Side-chain swaps in a minibinder against ribosomal protein uL29

Target, large ribosomal subunit protein uL29 from Acidobacteriota: MKAEKIRELDEKELASKVKEMEEQLFRLKFQMSMGQMEGLKKYRELKKDRARINTVQRQRQLKAAGEAK

Starting minibinder, 92 residues: GPEDMNPAELKAQLRRMIRDFKEIARDYRNALAKAGSSATNFTRFFREVVPAYRASARRTEAAVREKVADAEAGELLEELFRIIDEGEALLQ

In silico complex, binder last:
Amino acid sequence: MKAEKIRELDEKELASKVKEMEEQLFRLKFQMSMGQMEGLKKYRELKKDRARINTVQRQRQLKAAGEAK
Amino acid sequence: GPEDMNPAELKAQLRRMIRDFKEIARDYRNALAKAGSSATNFTRFFREVVPAYRASARRTEAAVREKVADAEAGELLEELFRIIDEGEALLQ
């Protein structure tokens, strides 16, 4: 998911997306620890998307706090 | 499998299992703290994780008992079963 698409989500939509991603990441991590590596590409994609979401959430938090950069 | 591993490979596997289980248990513990009622799926999956890890640990233990006679392997086995038991306690 690209950063511009993430910025279009409101906080409720973003929180719901994060919850889905965290559940998927947990399941994939367990499967890979048992040697089932079919999901490695998806795991990497989800990790990247989570990092993009973290960045957007941090930027929104800073803007809401009124802090200058 | 463990039966095909030499002593160095067996110890490396024990270290990997310890690392991986600690991370999975930590993720589960964090999910409990954050999600409350939505942790139900994490709990369901983690309930499957514990017995799978214990079974894998017992197979590795059997291979270690056959092939490795050093204190480090014993300490790694003790740590592995201890962290699995600690993880299981999270389900109580």

The site is a helical stretch of the target centred on Phe26 and Phe30. The target's Glu22 and Glu23 lie at one end, Ser33 and Met34 at the other, and Arg27 and Lys29 along the flanks. The binder covers this stretch with helices 1 and 2. All structures and outcomes here are model predictions, and none comes from an experiment. Each round makes one or more swaps in the parent, the best design so far, and is judged against it.

1. The swap p.Phe42Ile replaces a helix 2 ring that rests against target Glu22, Glu23 and Phe26. It would seem to leave predicted affinity lower. The variant has no reliable placement on the target, so its contacts are unknown. A shorter, branched side chain probably cannot cover the surface that the flat ring does.

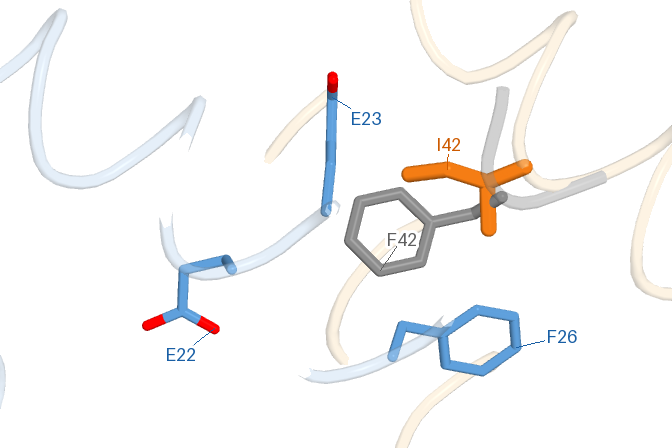
Binder p.Phe42Ile laid onto the parent's pose, with the old side chain gray, the new one orange, and target Glu22, Glu23 and Phe26 blue. Dashes in these pictures mark polar contacts in a single prediction; only those that persist from model to model count as bonds in the text.

2. Further along helix 2, p.Tyr53Leu changes the residue lying against target Ser33 and Met34. The swap makes modelled binding weaker. How the variant sits is uncertain, but leucine has less reach than tyrosine and no hydroxyl, and either could matter at this end of the site.

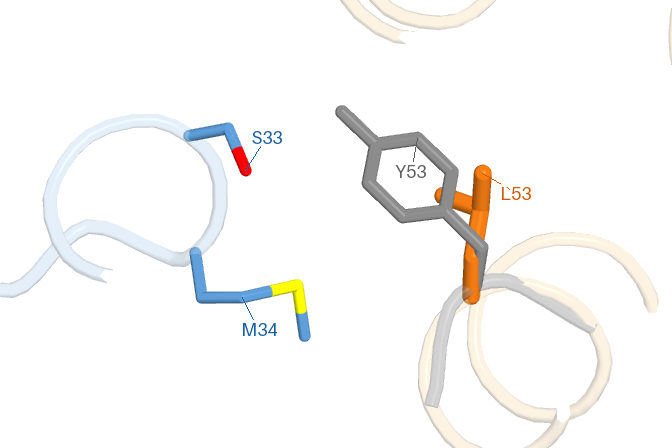
Binder p.Tyr53Leu overlaid on the parent's pose, beside target Ser33 and Met34.

3. In p.Ile24Val/p.Asn41Glu, the helix 1 isoleucine touches target Phe26, Lys29 and Phe30, and the helix 2 asparagine hydrogen-bonds to target Glu23. For this variant, the computed strength of binding shrinks. No dependable pose emerges. Valine may leave a gap, and glutamate may repel target Glu23, but the two effects cannot be separated.

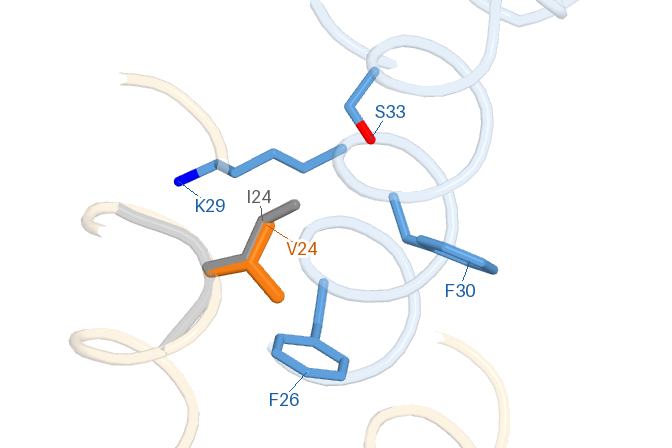
Binder p.Ile24Val laid onto the parent's pose, with target Phe26, Lys29, Phe30 and Ser33.

4. The pair p.Tyr28Ala/p.Phe45Trp alters a ring on each helix. Both touch target Phe26, and binder Phe45 also meets target Arg27. It would seem that the pair leaves predicted affinity lower. The bound arrangement is unresolved. Alanine may uncover part of target Phe26 and tryptophan may crowd the interface, with either or both responsible.

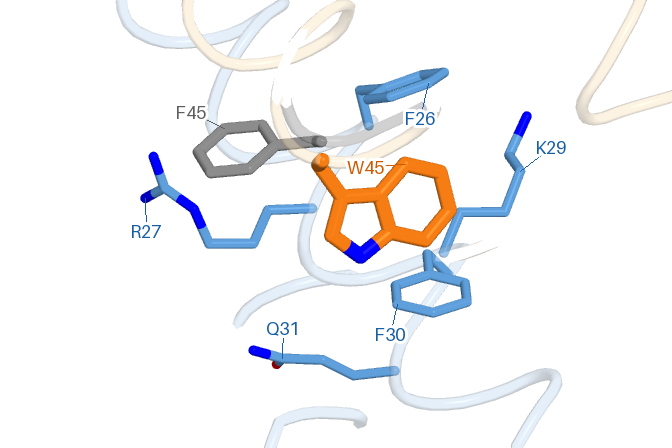
Binder p.Phe45Trp superposed on the parent's pose, near target Phe26, Arg27 and Phe30.

5. On helix 1, p.Glu23Gln neutralizes the binder's own Glu23, which only grazes target Lys29. The swap makes predicted binding weaker. The variant cannot be placed with confidence, and so faint a contact hardly explains the result. Since glutamine is about the same size, lost attraction to the positive lysine is a plausible cause.

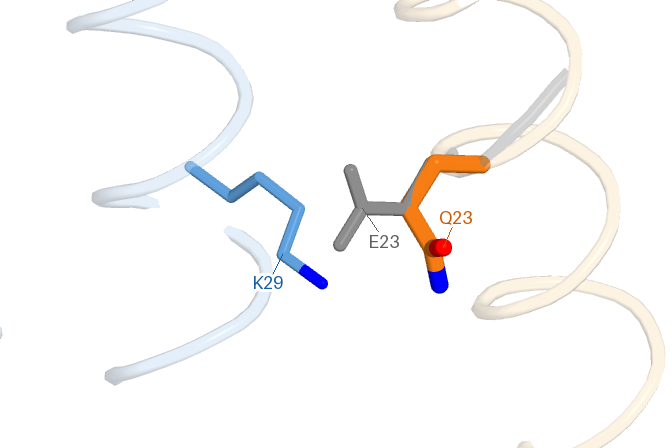
Binder p.Glu23Gln laid onto the parent's pose, next to target Lys29.

6. The swap p.Phe42Trp enlarges the helix 2 ring that meets target Glu22, Glu23 and Phe26. For this variant, the expected strength of binding shrinks. There is no trustworthy pose to inspect. With both isoleucine and tryptophan falling behind, the position appears to need the size and shape of phenylalanine as well as its hydrophobicity.

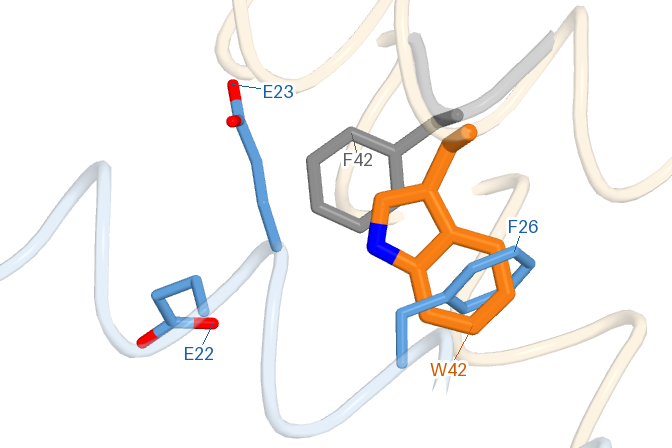
Binder p.Phe42Trp overlaid on the parent's pose, with target Glu22, Glu23 and Phe26.

7. The swap p.Asn30Glu adds a negative charge at a helix 1 position that has no lasting contact with the target. It would seem to leave predicted affinity about where it was. The glutamate finds no partner either, which likely explains the indifference. The parent keeps Asn30.

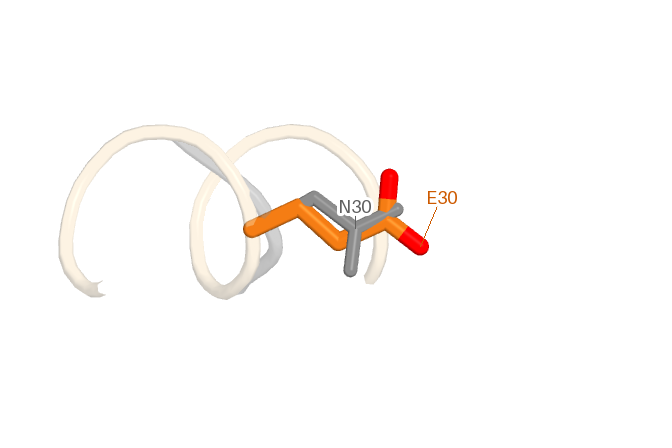
Binder p.Asn30Glu, with no target residue near enough to be drawn.

8. On helix 2, p.Asn41Ser shortens the residue that leans on target Glu23 and hydrogen-bonds to it. The swap makes computed binding weaker. The variant's position on the target is unclear. Serine can also donate a hydrogen bond, but it probably falls short of the carboxylate that asparagine reaches.

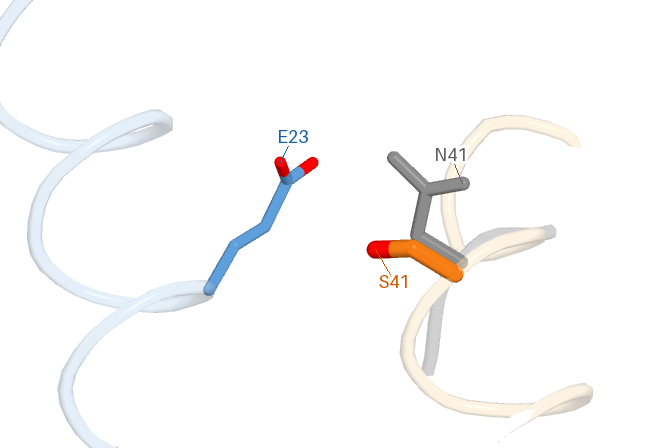
Binder p.Asn41Ser laid onto the parent's pose, beside target Glu23.

9. The pair p.Phe42Ile/p.Ala52Leu changes the ring over target Glu22, Glu23 and Phe26, along with a small helix 2 residue touching target Phe30. For this variant, the modelled strength of binding shrinks. No convincing pose is found. Because p.Phe42Ile is unfavorable alone, the round shows only that Leu52 does not rescue it. The starting design is still the parent.

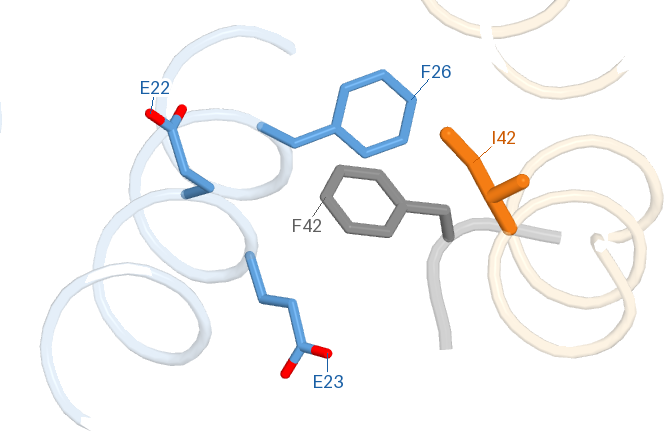
Binder p.Phe42Ile, with target Glu22, Glu23 and Phe26.

10. In p.Ser38Asp/p.Ser56Leu, one serine sits in the loop between helices 1 and 2 and brushes target Lys19, while the other, on helix 2, has no regular partner. It would seem that the pair leaves predicted affinity higher. Binder Asp38 forms a backbone hydrogen bond with target Lys19, and binder Leu56 settles against target Met34, a good hydrophobic match. These contacts may secure opposite ends of the site, though neither swap can be credited alone. Both are carried forward.

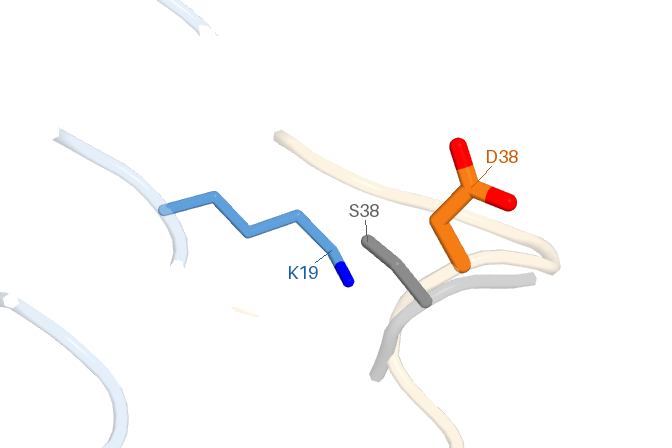
Binder p.Ser38Asp, beside target Lys19.

11. The swap p.Phe45Ile replaces the helix 2 ring that lies against target Phe26 and Arg27. It makes predicted binding much stronger. Isoleucine keeps both partners, and binder Glu48 gains a salt bridge to target Arg27. The more compact side chain may fit better beside target Phe26 while giving the arginine room to reach the glutamate. This variant becomes the parent.

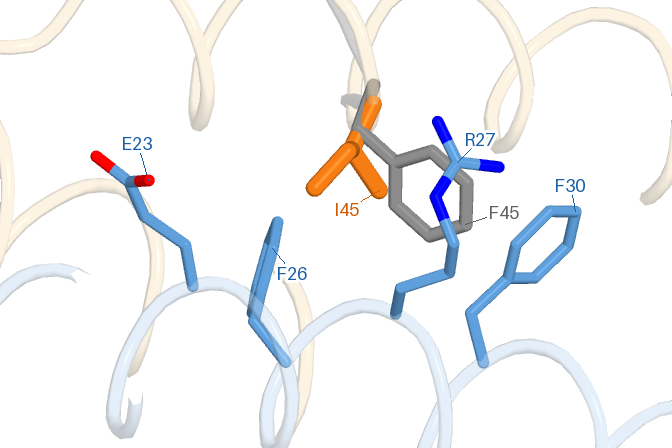
Binder p.Phe45Ile, among target Glu23, Phe26, Arg27 and Phe30.

12. One turn along helix 2, p.Val49Ile adds a carbon to a residue touching target Phe30. For this variant, the computed strength of binding shrinks. Isoleucine reaches target Phe26 as well as Phe30, so the contacts alone do not explain the loss. The extra bulk may strain an already snug fit, and the parent keeps Val49.

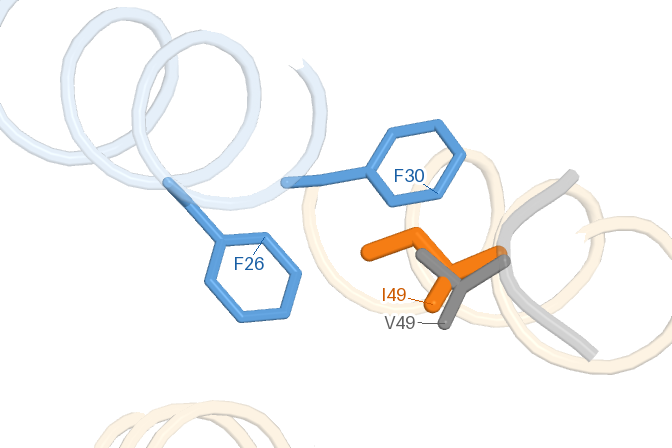
Binder p.Val49Ile, with target Phe26 and Phe30.

13. Near the end of helix 1, p.Ala35Tyr puts a large side chain where alanine makes no sustained contact. It would seem to leave predicted affinity higher. The tyrosine lies against target Lys19 and hydrogen-bonds to target Glu22. It probably suits this charged edge because its ring can cover the lysine's hydrocarbon stem while its hydroxyl meets the carboxylate. Tyr35 joins the parent.

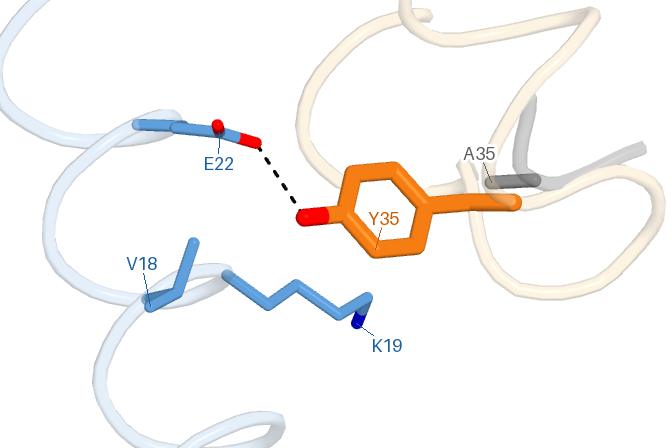
Binder p.Ala35Tyr, near target Val18, Lys19 and Glu22.

14. In p.Lys34His/p.Ile45Tyr, the helix 1 lysine forms a salt bridge with target Glu22, and the helix 2 isoleucine touches target Phe26 and Arg27. The pair makes modelled binding weaker. Binder His34 holds no stable contact, Tyr45 adds target Glu23 to the old partners, and binder Glu48 loses its contact with target Phe30. The missing salt bridge could be responsible, as could the return of a bulky ring at position 45. Neither swap is kept.

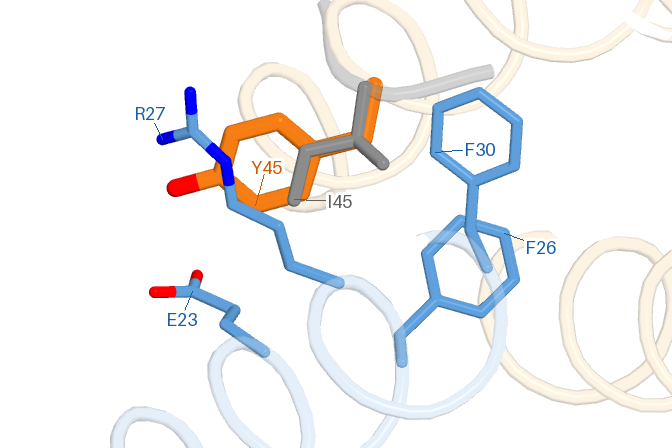
Binder p.Ile45Tyr, among target Glu23, Phe26, Arg27 and Phe30.

15. Both swaps in p.Gln13Asp/p.Ile24Leu fall on helix 1, where the glutamine has no consistent partner and the isoleucine meets target Phe26, Lys29 and Phe30. For this variant, the expected strength of binding persists, roughly unchanged. Binder Asp13 remains unengaged, Leu24 keeps the same partners, and binder Arg16 gains a hydrogen bond to the backbone of target Ser33 without evident benefit. Leucine seems an adequate substitute of equal size, although the swaps could offset each other. The parent stays as it is.

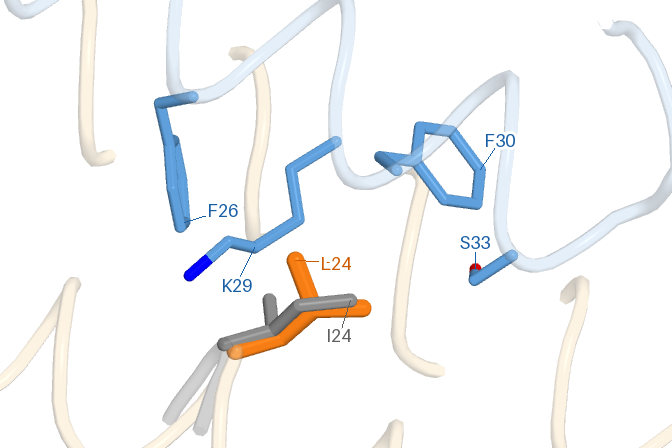
Binder p.Ile24Leu, with target Phe26, Lys29, Phe30 and Ser33.

16. The swap p.Tyr28Val replaces the helix 1 ring beside target Phe26. It would seem to leave computed affinity lower. Valine still touches that phenylalanine, so the partner alone offers no explanation. It probably covers less of the ring, and its branching close to the backbone may suit the helix less well. The parent keeps Tyr28.

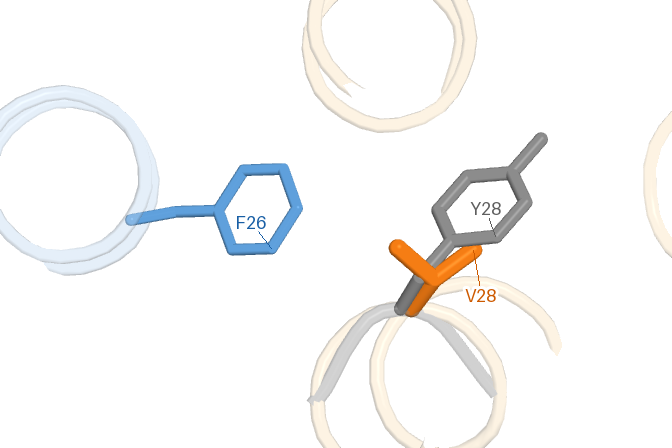
Binder p.Tyr28Val, beside target Phe26.

17. The swap p.Glu23Asp shortens the helix 1 glutamate, which in the current parent lies against target Lys29 and forms a salt bridge with it. It makes predicted binding scarcely different. Aspartate preserves both the packing and the bridge. Taken with the glutamine of round 5, tested in an earlier parent, this suggests that charge matters more here than length. The binder keeps Glu23.

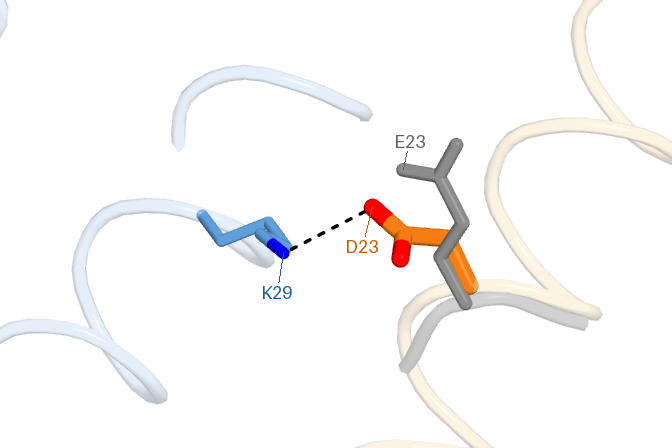
Binder p.Glu23Asp, next to target Lys29.

The best design of the series is the variant from round 13. It carries p.Ala35Tyr/p.Ser38Asp/p.Phe45Ile/p.Ser56Leu, ranks far above the start in predicted binding, and has a confidently modelled interface.

Its sequence: GPEDMNPAELKAQLRRMIRDFKEIARDYRNALAKYGSDATNFTRIFREVVPAYRALARRTEAAVREKVADAEAGELLEELFRIIDEGEALLQ

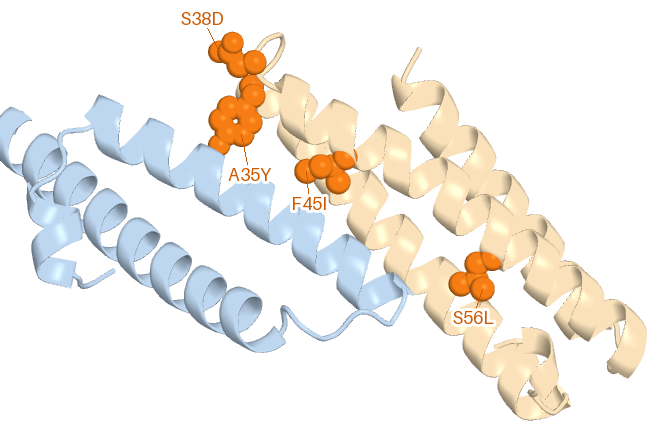
The whole final complex, with the target pale blue, the binder pale orange, and the side chains that differ from the start as orange spheres.

Against this target, the predictions favor a closely fitted hydrophobic surface around target Phe26 and Phe30, supplied by binder Ile24, Tyr28, Phe42, Ile45, Phe46, Val49, Ala52 and Tyr53. The preferred size differs by position. The binder does best with phenylalanine at 42, tyrosine at 28 and 53, and valine at 49, while the largest gain comes from isoleucine in place of a ring at 45. Leucine appears tolerated at 24. Positions 46 and 52 are never varied alone, so their needs remain open.

Around this core, the predictions favor side chains that complement the target's charges: an acid at binder 23 for target Lys29, Glu48 for target Arg27, Asn41 for target Glu23, and Tyr35, probably with Lys34, for target Glu22. Binder Asp38 and Leu56, favored as a pair, extend the interface at target Lys19 and Met34. The changes to avoid in the binder are neutralizing position 23, shortening 41, trading the rings at 28, 42 or 53 for smaller aliphatic side chains, and adding bulk at 42, 49 or, probably, 45. A side chain that touches more of this target is not necessarily predicted to bind it better.